Editing a nanobody against the acyl carrier protein PigG

The nanobody studied here covers a largely helical surface of PigG, a probable acyl carrier protein from bacteria, where a hydrophobic patch lies beside several acidic side chains. Structures and binding changes alike come from computer prediction, with nothing measured in the lab.

Target sequence: MLESKLINHIATQFLDGEKDGLDSQTPLFELNIVDSAAIFDLVDFLRQESKVSIGMQEIHPANFATVQSMVALVQRLKAHPEQGGAA

Starting nanobody: AVQLQASGGGFVQPGGSLRLSCAASGFTSGLAAMGWFRQAPGKEREFVSAIEWDGGTTYYADSVKGRFTISRDNSKNTVYLQMNSLRAEDTATYYCAALFSDPTGEIWTLYWGQGTQVTVSS

Folding the sequences together gives this model.
């Protein structure tokens, strides 16, 4: 669900709606599909779709390299909510 | 230390315009992108617009497309947000943000400016 929504969002915002060749493992930075400014849009999209809080420590290239990376980030953040997850 | 100085907020009637500015200083290199977020009382912060620093590629939230225009002046390390056709729902505190990258591209650091208030009301 999030995976397909994220692929659609990337295609719409950065590829003029073209999904050809875009899947969960496509290297987004290496292929120049996204850049550092696109990170602002992607962080916001992930927050809105998944209702997770994304802290500044999570804003780095490894987490946004692919759709798969962003889905994994969201899954990890859901397992460790910012409030109530503190030991 | 990196500093972000935002200005241009104010009180405006619906249909009016405002221009926000944000100047980045306190660094020698690494500025990769700048952008704007906003937060209305009782709501989560939301993305408004961003611009890639070297190439100038722009991004907009759907709610502002066609009404807001982001731009930059690389020589002044300043980003601008021209806000036209303002509506009551645009009322919020607007925050400037800057993304810095190390030379290898493996580490990003995000900085936030102080907010500037935009109020759209008759």
């Amino acid at each position: 669900m999030l995976e397909s929504k994220l692929i659609n969002h990337i295609a719409t915002q950065f590829l003029d709606g073209e999904k050809d060749g875009l899947d969960s493992q496509t290297p987004l930075f290496e292929l120049n599909i996204v850049d550092s400014a696109a990170i602002f849009d992607l962080v916001d999209f992930l927050r809105q779709e998944s209702k997770v809080s994304i802290g500044m420590q999570e804003i780095h290239p490894a987490n946004f390299a692919t759709v798969q990376s962003m889905v994994a980030l969201v899954q990890r953040l859901k397992a460790h909510p910012e409030q109530g997850g503190a030991a | 230390a990196v500093q972000l100085q935002a200005s241009g907020g104010g009180f405006v009637q619906p249909g009016g315009s405002l221009r926000l500015s944000c100047a980045a200083s306190g660094f020698t290199s690494g500025l990769a992108a700048m952008g704007w977020f906003r937060q209305a009382p009782g709501k989560e912060r939301e993305f408004v617009s961003a611009i890639e620093w070297d190439g100038g590629t722009t991004y907009y939230a759907d709610s502002v497309k066609g009404r807001f225009t982001i731009s930059r002046d690389n020589s002044k390390n300043t980003v601008y947000l021209q806000m036209n056709s303002l509506r009551a729902e645009d009322t919020a505190t607007y925050y400037c943000a800057a993304l810095f990258s190390d030379p290898t591209g493996e580490i990003w650091t995000l900085y936030w400016g102080q907010g500037t208030q935009v109020t759209v009301s008759s």

Numbering runs sequentially along each chain and follows no antibody scheme. In the starting model, target F40 is surrounded by the binder's framework residues F37 and F47, CDR2 residue A50, and CDR3 residues A97, L99 and L110. To one side, binder W108 lies against target F29, I39, I59, H60 and P61. To the other, binder E52 and Y59 meet target D35. Each variant is built on and compared with the parent, the best design so far.

What A33F does to predicted binding is weaken it. In the parent, this CDR1 alanine rests against target A37. With phenylalanine, the nanobody cannot be placed confidently on the target, so there are no new contacts to read. A likely reading is that a ring needs more room than this spot offers, and A33 stays.

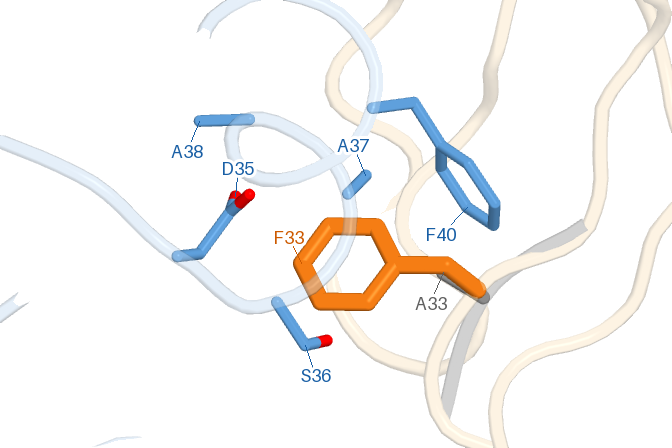
A33F laid onto the parent's pose near target S36, A37 and F40, with the old side chain gray, the new one orange and target residues blue. Only one of the repeated predictions is pictured each time, with dashes for its possible hydrogen bonds; the text follows the consensus of the predictions, so the two can differ.

The binder is altered by I107E/L110W, and its predicted grip on the target is thereby tightened. Both edits are in CDR3. Position 107 only grazes target P61 before and after. W110 keeps the leucine's contacts with target F40 and M56 and reaches target I59, while binder W112 settles against target M56 and binder A97 eases away from target F40. The larger ring plausibly covers more of the hydrophobic patch, though this variant cannot divide the credit. Both edits are carried forward.

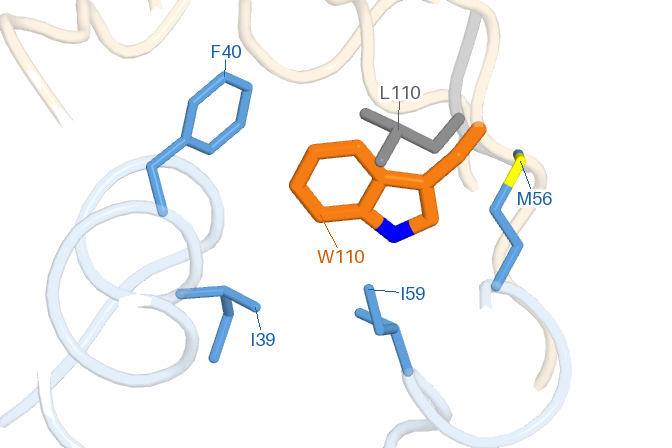
L110W beside target I39, F40, M56 and I59.

Basically, Y59A/A97G pushes predicted binding downward. Y59 in CDR2 lies against target F14, D35, A37 and A38 and hydrogen-bonds to that aspartate, while binder A97 only brushes target F40. The variant has no reliable pose. Both edits remove side-chain atoms, and glycine also makes a backbone more flexible, so either could be responsible. Neither is kept.

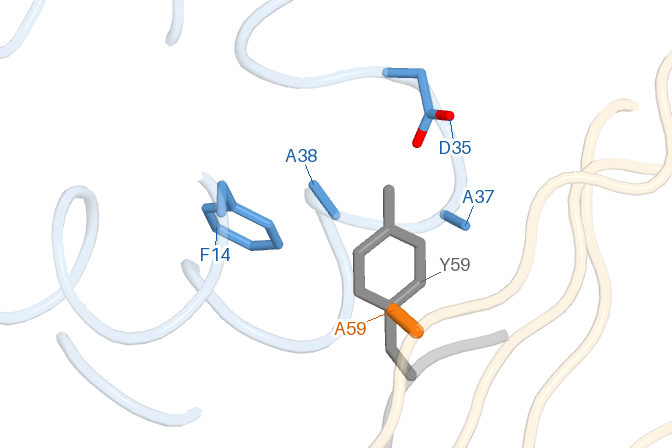
Y59A beside target F14, D35, A37 and A38.

What L99F does to modelled binding is weaken it greatly. The parent's CDR3 leucine fits against target S36 and F40, whereas the variant's placement is uncertain. Phenylalanine is hydrophobic too, which suggests that the trouble lies in its larger, flatter shape. The parent keeps L99.

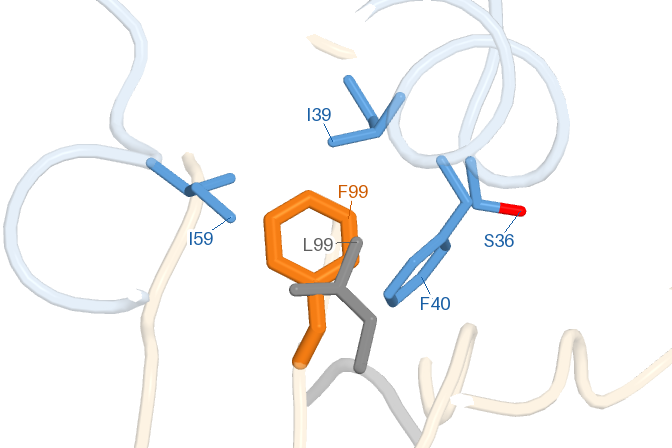
L99F beside target S36, I39, F40 and I59.

The binder is altered by Y59D, and its predicted grip becomes much tighter. The tyrosine's packing and its hydrogen bond to target D35 disappear, leaving an aspartate near the like charge of target D41. Elsewhere, binder L99 gains target I39, and binder A33 loses its contact with target A37. Lost packing and neighbouring negative charges would normally count against an edit, so the contacts do not explain this gain. The variant becomes the parent.

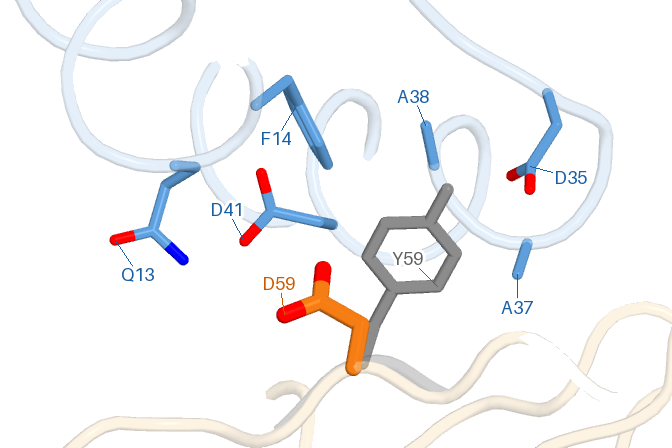
Y59D beside target Q13, F14, D35 and D41.

G35R/A50L pushes computed binding sharply downward. G35 in CDR1 is just within reach of target F40, and A50 in CDR2 sits against target A37 and F40. No dependable pose emerges with the larger residues. Crowding at the centre of the interface is a reasonable guess, as is the cost of burying arginine's charge. Both edits are dropped.

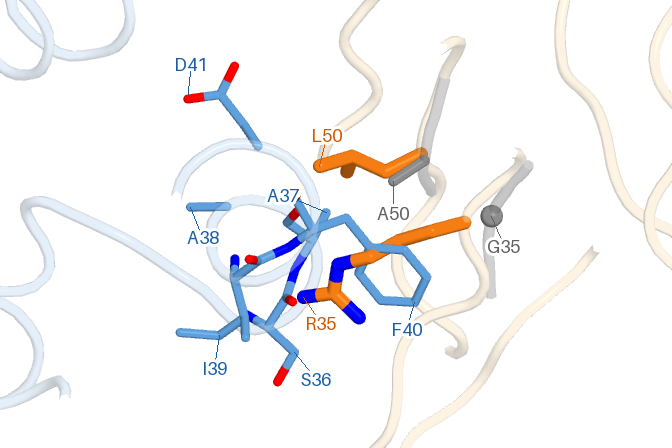
G35R/A50L laid onto the parent's pose near target A37, F40 and D41.

What E106G/E107D does to predicted binding is weaken it severely. The two CDR3 glutamates only skim target H60 and P61. Afterwards, D107 still skims both and G106 only the proline. Such small differences do not account for the loss, although a change in the loop's preferred shape might. The glutamates stay.

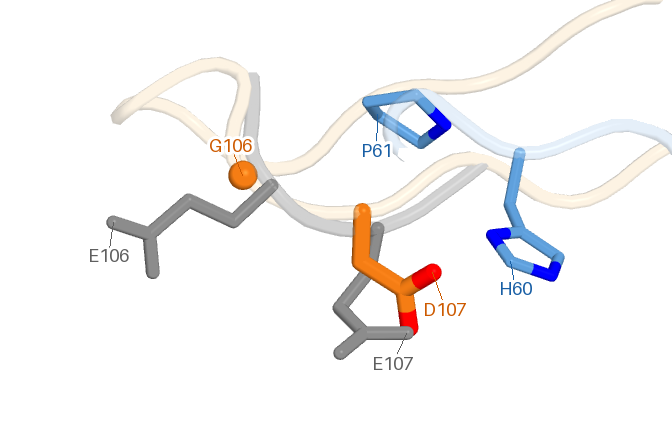
E106G/E107D beside target H60 and P61.

The binder is altered by E106I alone, and its modelled grip is greatly loosened. Isoleucine has the same glancing contact with target H60 and P61 as glutamate, so the contacts offer no explanation. Perhaps this position at the rim prefers a charged side chain that is comfortable in water. The parent is unchanged.

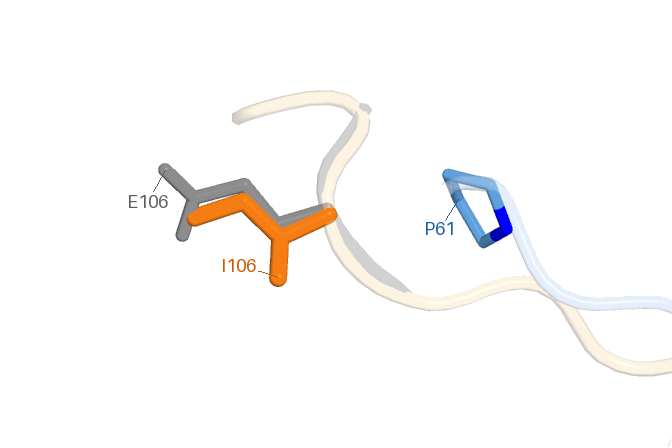
E106I beside target P61.

Basically, T57Y drives expected binding far downward. This CDR2 threonine lies at the fringe of target D35 and A37, and the tyrosine variant cannot be positioned with confidence. Light contact need not mean spare room, and the ring may be too bulky here. T57 is retained.

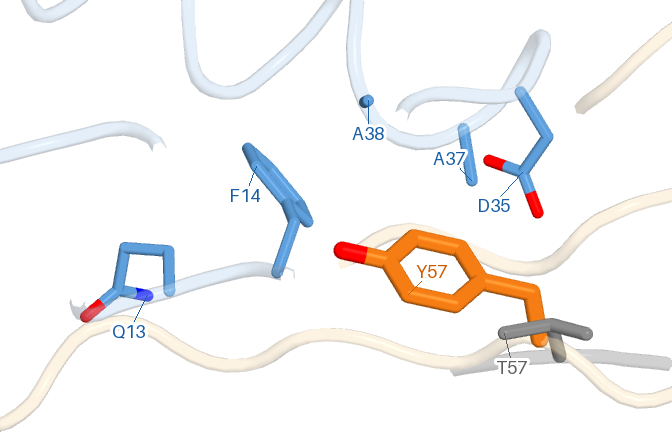
T57Y laid onto the parent's pose near target F14, D35 and A37.

The effect of A98V/G105Q on predicted binding is to weaken it greatly. In the parent's CDR3, A98 hardly meets target F40 and G105 hardly meets target P61. The variant yields no trustworthy pose. These small residues may help the loop fold into its binding shape, but their roles cannot be separated here, and neither edit is kept.

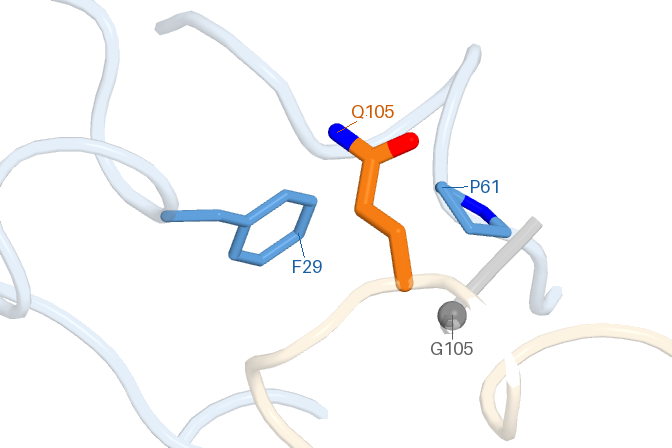
G105Q beside target F29 and P61.

The binder is altered by L99N, which leaves its predicted grip much looser. Leucine in this parent touches target S36, I39 and F40, and with asparagine the pose is uncertain. Asparagine is close to leucine in size but polar. Taken with L99F, this suggests that the site needs both a hydrophobic surface and a leucine-like shape, so L99 stays.

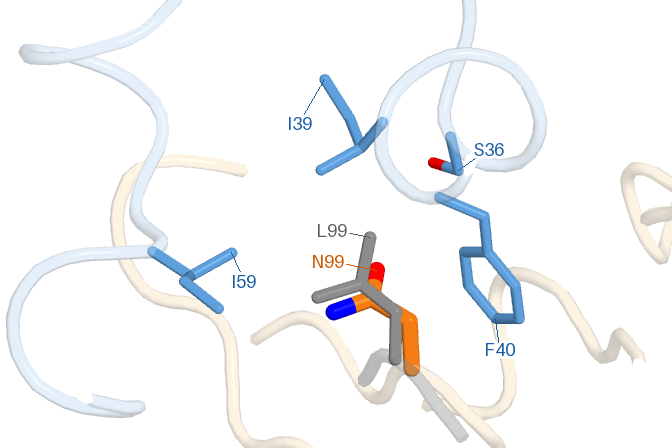
L99N beside target S36, I39, F40 and I59.

A50Y/E107H sends computed binding steeply downward. Binder A50 is tucked against target A37 and F40, while binder E107 only brushes target H60 and P61. As with the earlier pair that enlarges position 50, no convincing pose is found. That points toward limited space there, though neither variant tests the position alone. Both edits are discarded.

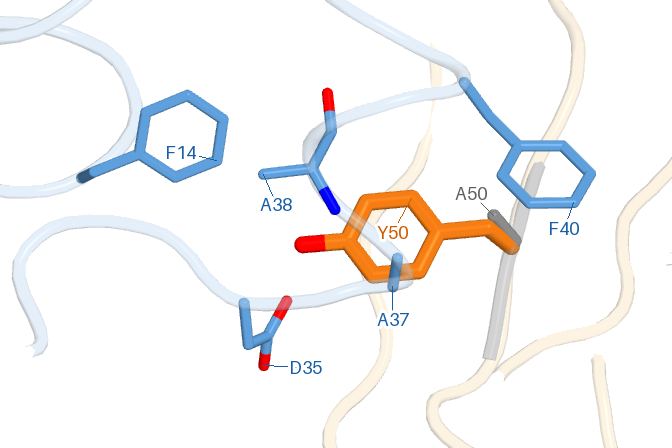
A50Y laid onto the parent's pose near target A37, A38 and F40.

What E107N does to predicted binding is leave it about as it is. Asparagine turns a marginal contact with target H60 into a hydrogen bond, and binder D59 gains contact with target F14. A hydrogen bond at the rim may do little more than replace one with water. With no clear gain, the parent keeps E107.

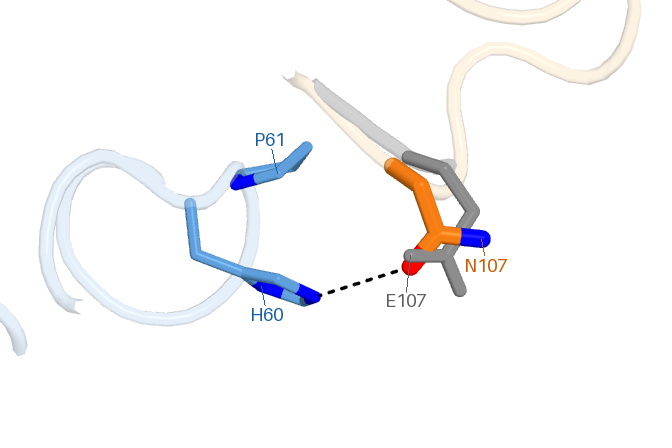
E107N beside target H60 and P61.

The binder is altered by D59Y/E106L, and its expected grip is thereby loosened a great deal. The edits replace the aspartate near target D41 and the glutamate at the edge of target H60 and P61, and the resulting pose is unreliable. The loss agrees with the earlier single edits, which favor aspartate over tyrosine at binder position 59 and glutamate over a hydrophobic residue at 106. The parent stands.

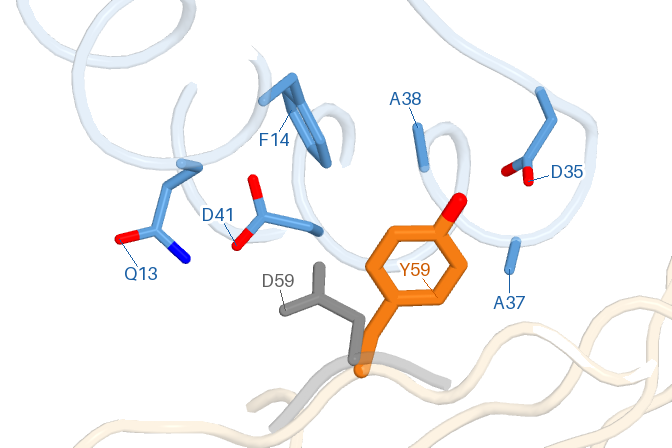
D59Y laid onto the parent's pose near target F14, D35 and D41.

Basically, E52N pushes predicted binding upward. Both the old and the new CDR2 side chain rest against target D35, but asparagine does so without a negative charge. Binder D59 also gains packing against target F14 and D41. Relief of repulsion beside an acidic patch is a plausible cause, and N52 is carried into the new parent.

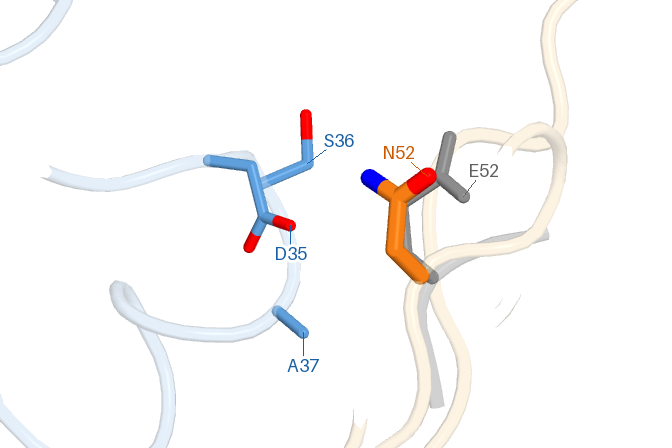
E52N beside target D35, S36 and A37.

What A32L/W110L does to modelled binding is weaken it sharply. In CDR1, L32 packs against target S36 and forms a backbone hydrogen bond with it, where alanine makes only faint contact. However, L110 keeps only target F40, giving up target V43, M56 and I59. Binder L99 also loses target S36, binder W108 loses target F64, and binder R45 approaches the like charge of target R47. These costs appear to outweigh the added contact, and neither edit is kept.

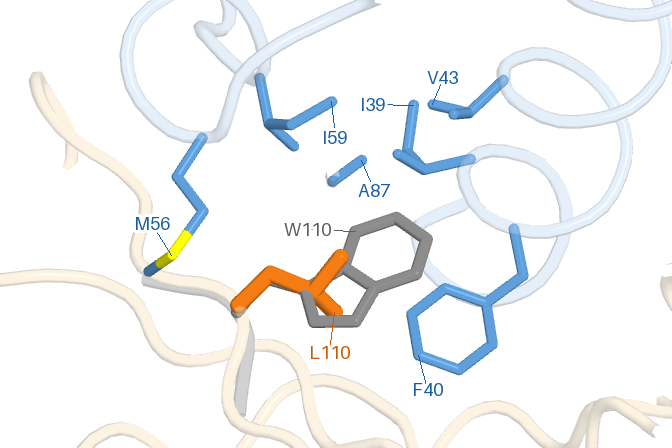
W110L, from the paired variant, beside target F40, V43, M56 and I59.

The binder is altered by I51M, and its predicted grip is loosened. Either residue at this CDR2 position scarcely reaches target A37, so the contacts leave the result unexplained. Isoleucine here usually faces a nanobody's core, and it may help support its neighbours at the interface. I51 stays.

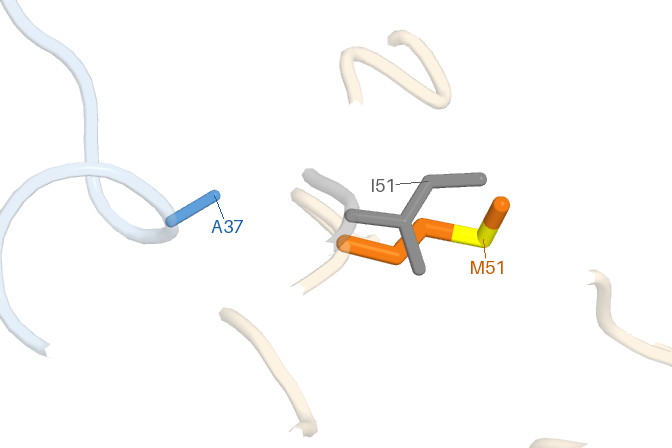
I51M beside target A37.

N52T pushes computed binding far downward. Threonine keeps the asparagine's contact with target D35 and adds target A37, so lost contact is not the cause. Both residues are neutral, which shows that removing the charge is not enough. Asparagine's amide may suit this spot better than a side chain that branches next to the backbone. The parent keeps N52.

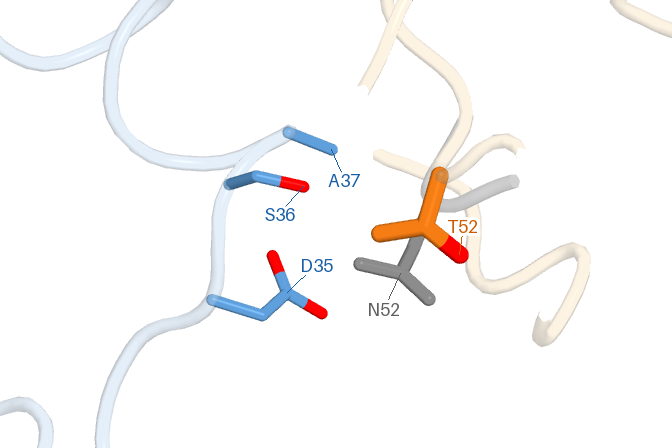
N52T beside target D35, S36 and A37.

What W110L alone does to predicted binding is weaken it. Tryptophan spans target F40, V43, M56 and I59, whereas leucine reaches only the phenylalanine. This variant isolates position 110 and supports the inference that broad coverage of the hydrophobic patch contributes to the earlier gain from I107E/L110W. W110 is retained.

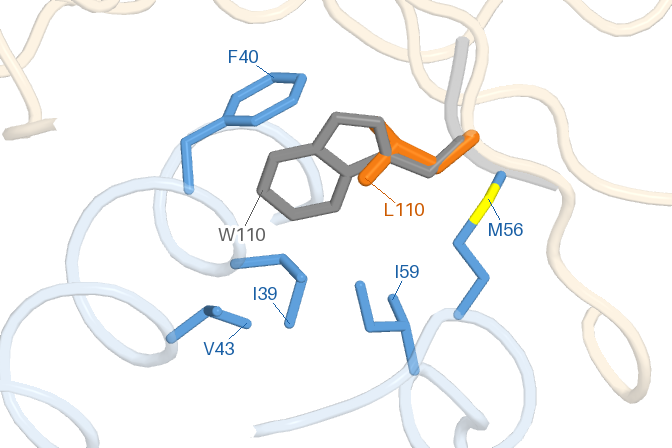
W110L beside target I39, F40, V43, M56 and I59.

The best design overall carries E52N/Y59D/I107E/L110W and is predicted to bind far better than the starting nanobody.

Final sequence: AVQLQASGGGFVQPGGSLRLSCAASGFTSGLAAMGWFRQAPGKEREFVSAINWDGGTTDYADSVKGRFTISRDNSKNTVYLQMNSLRAEDTATYYCAALFSDPTGEEWTWYWGQGTQVTVSS

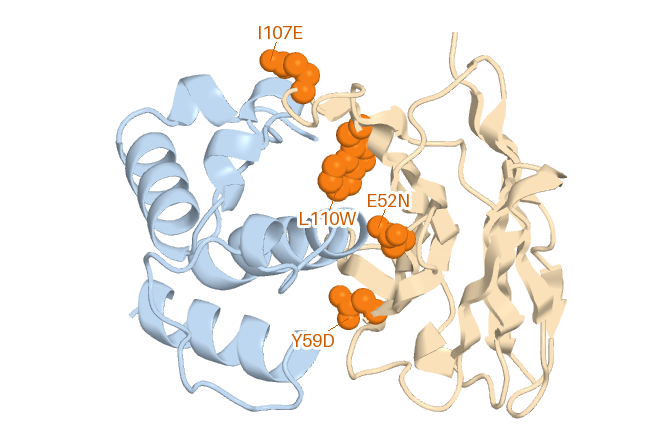
The whole final complex, with the target pale blue, the binder pale orange and the side chains of E52N/Y59D/I107E/L110W as orange spheres.

The predictions favor a binder that encloses target F40 in closely fitted hydrophobic side chains. Binder F37, F47 and W110 supply rings, A33, A50 and A97 supply small surfaces, and L99 is preferred to both an aromatic and a polar replacement. The adjoining patch suits large aromatics. Binder W110 extends over target V43, M56 and I59, while binder W108, which no variant tests, covers target F29, I39, I59, H60, P61 and F64.

Around that core, the predictions favor particular polar residues. Binder position 52 does best with asparagine beside target D35. Position 59 does best with aspartate, which in the final model hydrogen-bonds to target Q13 and lies against target F14 and D41 despite the like charge. Target H60 forms hydrogen bonds with binder E107 and, through the backbone, with binder E106. Glutamate is preferred at 106, while asparagine serves about equally well at 107.

The predictions argue against a ring at binder position 33 or 57, threonine at 52, methionine at 51, a hydrophobic residue at 106 and a return to leucine at 110. Added bulk at binder positions 35, 50, 98 and 105 is also suspect, though that evidence comes only from paired edits.